# Designing a minibinder against a cyclic nucleotide-binding domain

How do you cover a greasy patch of protein that is surrounded by charges? Hydrophobic side chains gain from being buried, while charged ones pay to shed their water unless they meet a suitable partner. This mostly helical site, on a cyclic nucleotide-binding domain-containing protein from the Terrabacteria group, presents both kinds to an 83-residue minibinder.

Target sequence: MLLRMSDPKTRALSQVPLFSQLSPGELEFVASRCDEVDVRAGRQLTTQGKPGDSFYLLLDGEAQVEVDGKPRRTMETGDFFGEISMLDRGLATATVTTSKDSQLLVMSHAQFRDAIKANESLLVKVLAAMGERLRADLAAAHQHE

Starting binder: SLETLLRILKRVAPEYYDEIVEALEEIEEEDGDEDDEAFYFVEALVRVRRRQLRKAGSADDRARIKRAFTSLFDAIVEDAEAQ

In silico complex, binder last:
Amino acid sequence: MLLRMSDPKTRALSQVPLFSQLSPGELEFVASRCDEVDVRAGRQLTTQGKPGDSFYLLLDGEAQVEVDGKPRRTMETGDFFGEISMLDRGLATATVTTSKDSQLLVMSHAQFRDAIKANESLLVKVLAAMGERLRADLAAAHQHE
Amino acid sequence: SLETLLRILKRVAPEYYDEIVEALEEIEEEDGDEDDEAFYFVEALVRVRRRQLRKAGSADDRARIKRAFTSLFDAIVEDAEAQ
């Protein structure tokens, strides 16, 4: 069964490593638990050093990532951030501001917790994907990036 | 169950046991809901890993922290998939 072709949210979510082991039906469920938000250029999504608790996925548009007042990278359509903050509710490590009118998919810690509670199988798949992410992070440590 | 998760933690990464339990207590105070113990345990692990990486003073220390938490997550996943 292919992804629902009329729902770009499900397609975009399937490319997020944390959700990489989810079935098409589970991706639709996660998408249904997210907020879909349109924001104008110049909207500050996170502020470095302030509490973060949300995952953001750029369905369309562009955002600028700054750390310590310096540009670090530009986020484009399909890019995401905040998946760890969504889980641990840690302080945001970057300031992210839209640089174009953008369409976002947003999931808070509470929305994520509630999704896991409603579908127990999601937790195991998210844990497996986290394991893969942690392993990739360990491999990248040799490059100090 | 939380008992099983704590047993895995003690076996695989005992050096982080006290800090992870402390993080669980912090999370319980924030939410006050005990129904999601497995979710909160995972949240605590990720929170402690981030704290440890932030405090690490060398690449060797960061690699050691990453290896320990990777092993811990792997053990938890293996247990969950066996259920």

All structures here are modeled, so every effect on binding is a prediction rather than a measurement. Each mutant is made from, and compared with, the baseline, meaning the best design so far. In what follows, residues numbered 84 and above belong to the target, and lower numbers to the binder.

## 1. D36->W and E43->H

The binder's loop residue D36 rests on target R113 and pairs with K117. E43, in helix 3, forms a salt bridge with R89, hydrogen-bonds to H109 and touches D88. Do D36->W and E43->H strengthen the binder's hold?

Prediction: No, binding gets much weaker.

W36 lies against I116 and K117. H43 stays beside D88 and H109 and bonds to the L87 backbone, but the R89 bridge is gone. Losing that acid may be costly, though either mutation could be responsible.

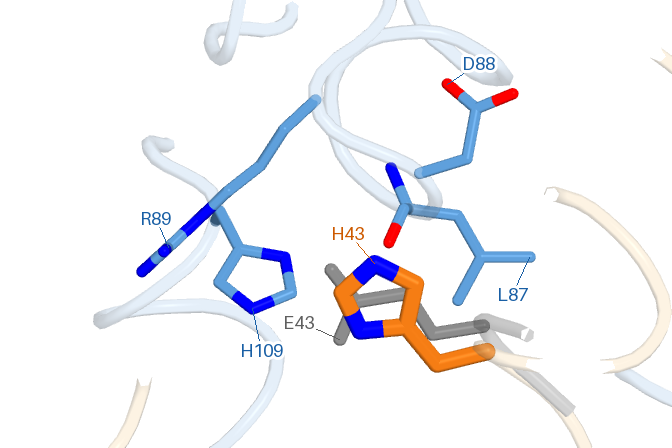
E43->H near target L87, D88, R89 and H109, with the old side chain gray, the new one orange and target residues blue. The close-ups each come from a single predicted structure, whose polar contacts are dashed; the text counts only contacts that most of the models share.

## 2. F69->V and A80->G

In binder helix 4, F69 grazes target L134 and A80 sits against V124. Does the F69->V, A80->G mutant improve binding?

Prediction: No, it is a large regression.

The mutant cannot be placed reliably on the target, so there are no contacts to interpret. Valine may leave a cavity within the binder, and glycine may loosen the helix.

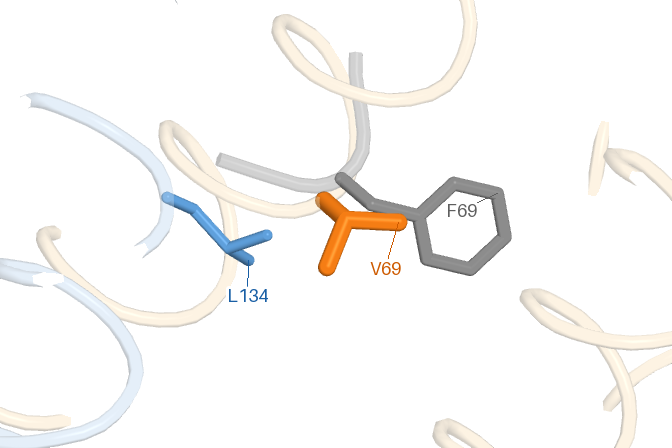
The F69->V site beside target L134.

## 3. D36->W and K66->S

Binder D36 meets target R113 and K117, while K66 in helix 4 lies along D137 and L138, pairing with the aspartate. Would ordering D36->W with K66->S give you a better binder?

Prediction: No, a worse one.

W36 reaches I116, K117 and E120, but S66 only brushes L138. Serine may be too short to cover this patch, or tryptophan too bulky for the loop.

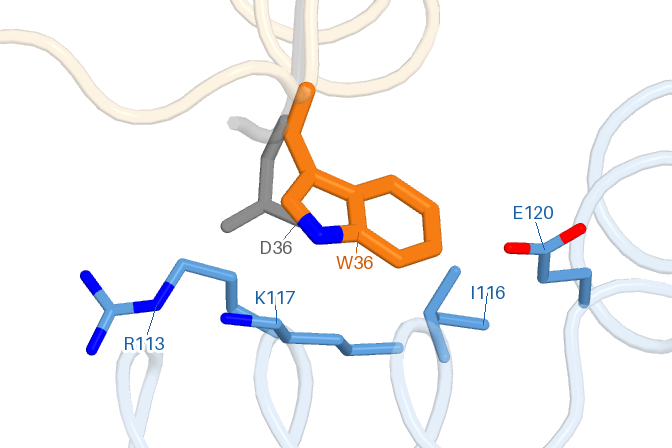
D36->W with target R113, I116, K117 and E120.

## 4. E30->K and E43->D

The binder's E30, in helix 2, and E43 both form salt bridges with target R89. How would you rate E30->K with E43->D: better, worse or equivalent?

Prediction: A far worse binder.

K30 finds no stable partner, and D43 keeps only a contact with D88. Lysine probably repels R89, while aspartate seems too short to reach it.

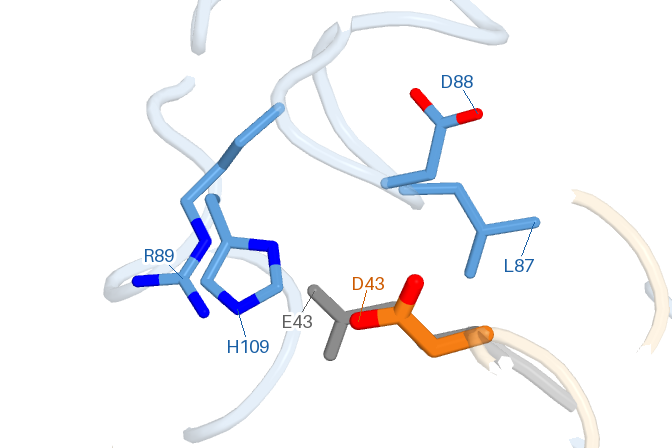
E43->D with target L87, D88, R89 and H109.

## 5. V46->A and D74->N

V46 in binder helix 3 nestles against target L87 and D88, and D74 in helix 4 pairs with R135. Is binding preserved, improved or reduced after V46->A and D74->N?

Prediction: Reduced.

A46 touches only L87, whereas N74 still hydrogen-bonds to R135. Elsewhere, binder R49 loses its bridge to D137. Thinner packing at position 46 is a plausible cause, although this pair does not isolate it.

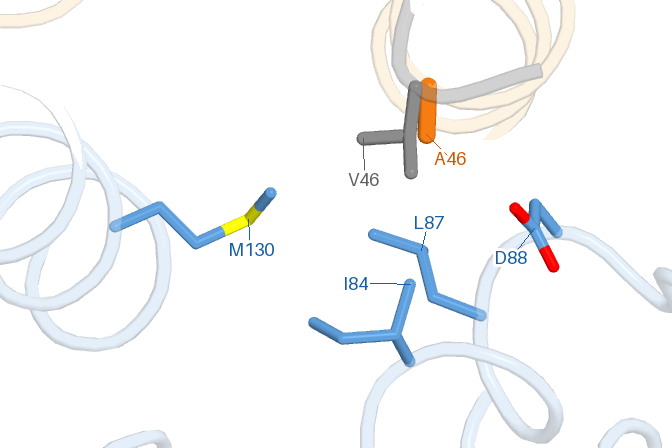
V46->A among target I84, L87, D88 and M130.

## 6. I27->V and A38->P

Binder I27, in helix 2, only skims target R89, as A38 in helix 3 does L123. Would I27->V and A38->P hurt how the binder sticks?

Prediction: No, they should actually help, and this mutant becomes the baseline.

The V27 backbone hydrogen-bonds to R89 and binder E37 settles against K117, though some other contacts lapse. Proline often suits the first turn of a helix and may steady helix 3, but neither mutation can claim the credit alone.

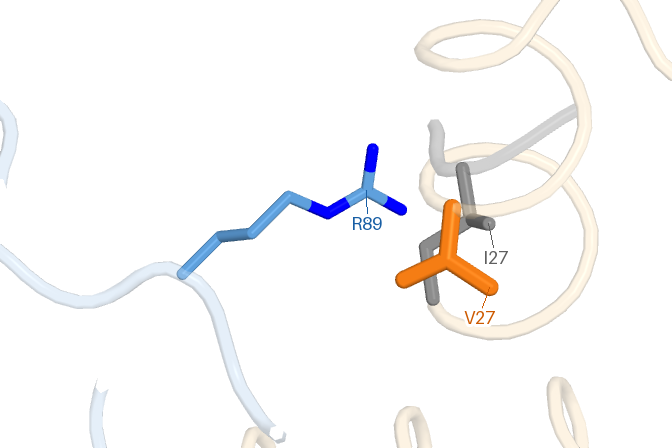
I27->V beside target R89.

## 7. Y40->Q and E43->Y

In binder helix 3, Y40 leans on target R113, while E43 pairs with R89 and touches H109. Do Y40->Q and E43->Y tighten the binder's grip?

Prediction: No, binding weakens sharply.

No trustworthy bound arrangement emerges, so the cause is uncertain. Taking a ring away from R113 and an acid away from R89 could both contribute.

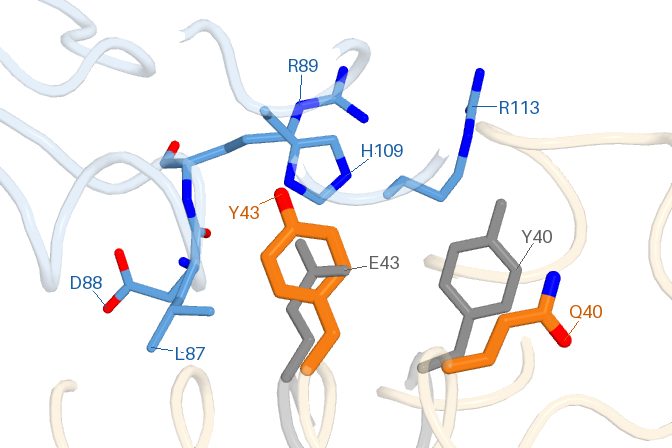
The E43->Y and Y40->Q sites with target L87, D88, R89, H109 and R113.

## 8. D31->N and Q52->R

D31 in binder helix 2 bridges target R89 and R113, whereas Q52 in helix 3 has no lasting target contact. Is the D31->N, Q52->R mutant an improvement?

Prediction: No, a regression.

N31 keeps just a hydrogen bond to R113, R52 finds no partner, and binder V27 loses its bond to R89. A neutral amide is probably a poor substitute for an acid between two arginines.

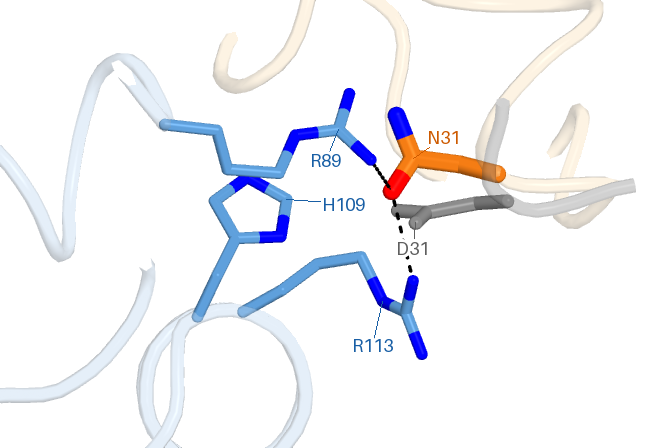
D31->N with target R89, H109 and R113.

## 9. R47->Y

R47 in binder helix 3 hydrogen-bonds to the backbone of target D88, but also sits near the like-charged R89. Would ordering R47->Y get you a better binder?

Prediction: No, a much worse one.

Y47 hardly reaches D88. The backbone hydrogen bond apparently matters more than any repulsion from R89.

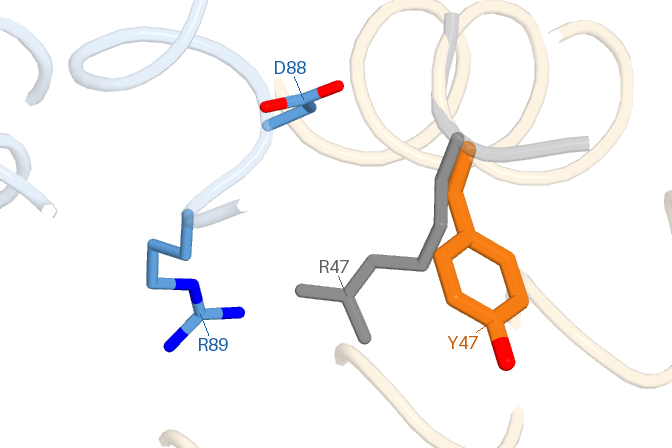
R47->Y beside target D88 and R89.

## 10. D35->E and D74->Y

The binder's loop residue D35 makes glancing contact with target K117, and D74 pairs with R135. Is the D35->E, D74->Y mutant better, worse or equivalent?

Prediction: A worse binder.

E35 remains peripheral, while Y74 touches and hydrogen-bonds to both G131 and R135. These added contacts do not explain the decline.

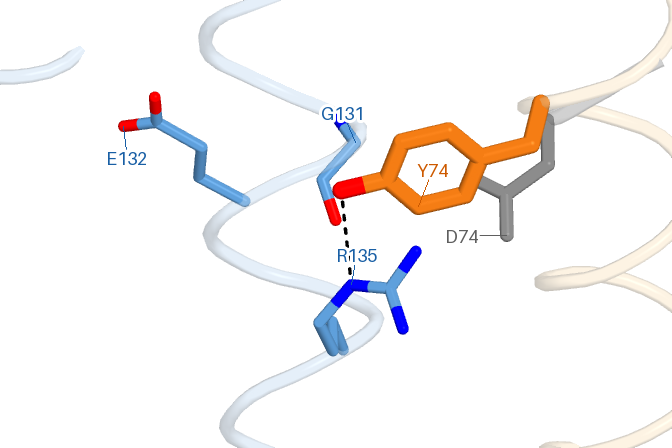
D74->Y with target G131, E132 and R135.

## 11. E37->W and V42->Y

In binder helix 3, E37 rests against target K117 and V42 against L127. Do E37->W and V42->Y leave binding preserved, improved or reduced?

Prediction: Greatly reduced.

W37 spreads over R113, I116 and K117, and Y42 over L123 and L127. However, binder F39 loses I116 and T70 loses L134, suggesting that the large rings disturb the fit around them.

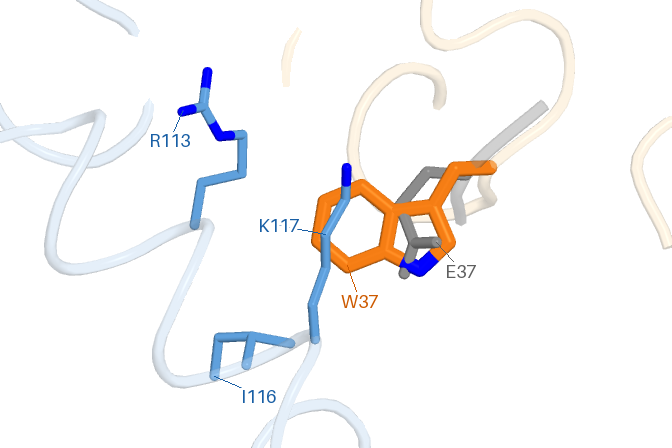
E37->W with target R113, I116 and K117.

## 12. D36->A

In the present baseline, the binder's loop residue D36 makes no consistent contact with the target. Would D36->A hurt binding?

Prediction: No, it likely has no real effect, and the baseline stands.

A36 lies against R113 and K117. Nearby, binder D33 gains a bridge to R113 but also approaches the like-charged D114, so gains and losses may cancel.

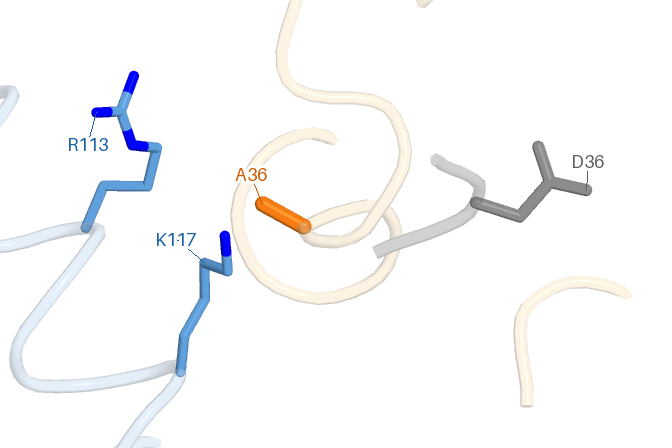
D36->A near target R113 and K117, with the old binder laid onto the new pose.

## 13. R49->L and K66->Y

Binder R49, in helix 3, and K66 both pair with target D137, and they touch L134 and L138 respectively. Do R49->L and K66->Y strengthen the binder's hold?

Prediction: No, binding stays roughly where it is, and neither mutation is kept.

Both salt bridges vanish, but L49 retains L134 and Y66 covers L134, D137 and L138. Hydrophobic packing may make up for the lost charge pairs.

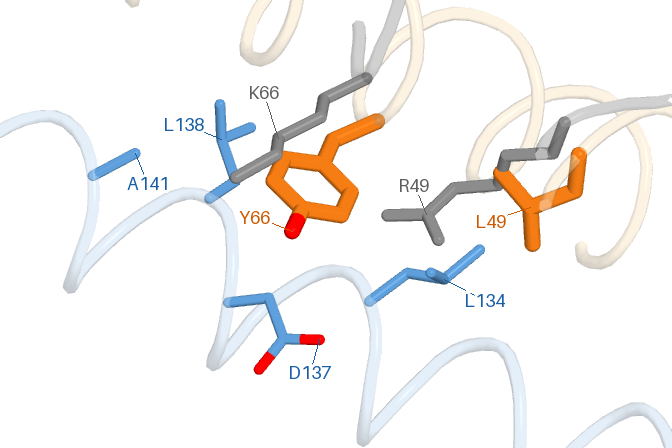
K66->Y and R49->L with target L134, D137, L138 and A141.

## 14. D74->G

Binder D74 forms a salt bridge from helix 4 to target R135. Does D74->G represent an improvement?

Prediction: No, binding is neither better nor worse, so D74 stays.

G74 has no dependable target contact. The bridge seems to contribute little, perhaps because water competes for both charges. This hints that V46->A is the costlier mutation in mutant 5, albeit on a different baseline.

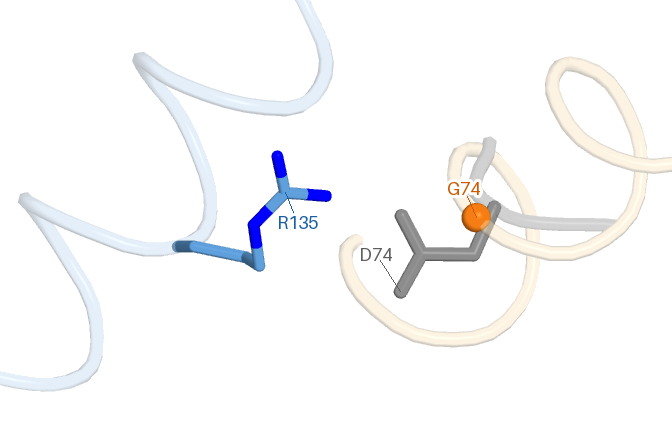
D74->G beside target R135.

## 15. T70->I

T70 in binder helix 4 sits against target L134 and R135. Would ordering T70->I give you a better binder than you have now?

Prediction: Yes, a better binder, which becomes the baseline.

I70 touches the same two residues, while binder V42 gains L123 and V46 gains M130. Replacing a hydroxyl with hydrocarbon probably suits the leucine and the arginine's nonpolar stem, outweighing polar contacts lost elsewhere.

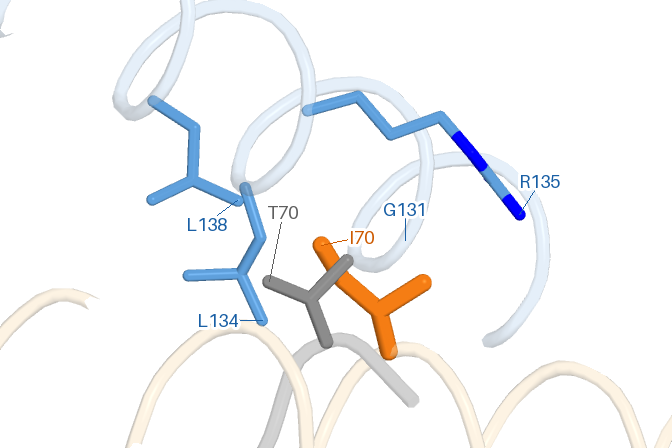
T70->I with target G131, L134, R135 and L138.

## 16. D31->E

Binder D31 pairs with target R89 and R113. How does D31->E compare: better, worse or equivalent?

Prediction: Equivalent, so the baseline keeps D31.

E31 holds both bridges and adds a hydrogen bond to H109, while some neighboring packing is lost. Taken with mutant 8, this suggests that charge matters more than length here.

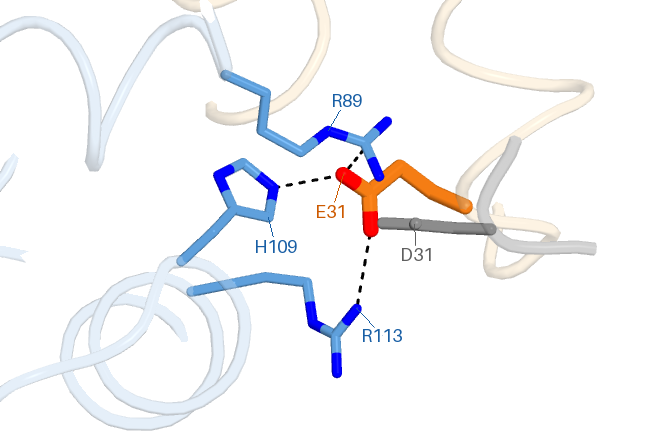
D31->E with target R89, H109 and R113.

## 17. E34->R and I70->N

The binder's loop residue E34 touches target R113, and I70 contacts L134 and R135. Is binding preserved, improved or reduced following E34->R and I70->N?

Prediction: Strongly reduced.

R34 makes no stable target contact, and N70 keeps only L134. Repulsion from R113 and a polar amide against a leucine are both plausible causes.

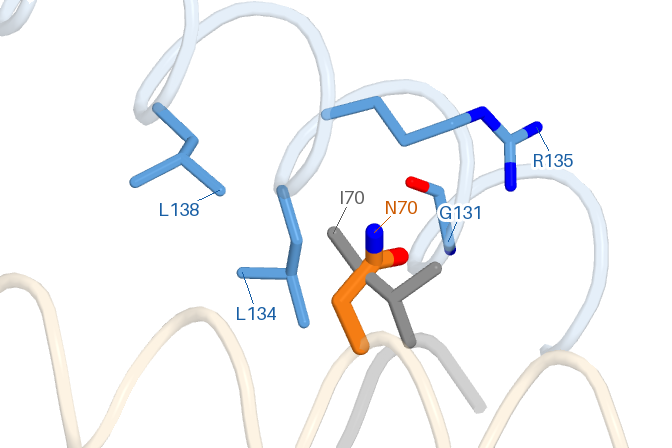
I70->N with target G131, L134, R135 and L138.

## What this target wants from a binder

The best design is mutant 15, which carries I27->V, A38->P and T70->I. Its interface is modeled with confidence, and it is predicted to bind far better than the starting binder.

Final binder: SLETLLRILKRVAPEYYDEIVEALEEVEEEDGDEDDEPFYFVEALVRVRRRQLRKAGSADDRARIKRAFISLFDAIVEDAEAQ

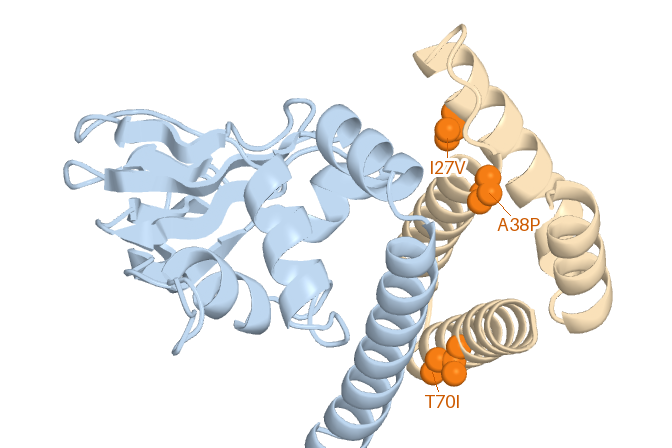
The final complex, with the target pale blue, the binder pale orange and side chains that differ from the start as orange spheres.

The predictions favor a hydrophobic face of well-fitted side chains. Binder F39, V42, V46, I70, F73, I76, V77 and A80 cover the surface around target L87, I116, V124, L127, M130 and L134. Isoleucine at 70 has the most direct support, while the roles of F39, F73, I76 and V77 rest on modeled contacts alone. V27 and P38 are favored as a pair.

Around target D88, R89 and R113, the predictions favor specific polar partners: glutamates at binder positions 30 and 43, either acid at 31, and arginine at 47 to bond with the D88 backbone. The evidence for 30 and 43 comes only from double mutants. The salt bridges to R135 and D137 look more dispensable, provided that positions 49 and 66 still pack against the target.

The predictions argue against tyrosine at 47. With less certainty, because these mutations come in pairs, they also disfavor large aromatics at 36, 37, 42 and 74, asparagine at 70, and smaller side chains at 46, 66, 69 and 80. More contact does not by itself mean better predicted binding, so ask whether each side chain suits its partners and leaves its neighbors in place.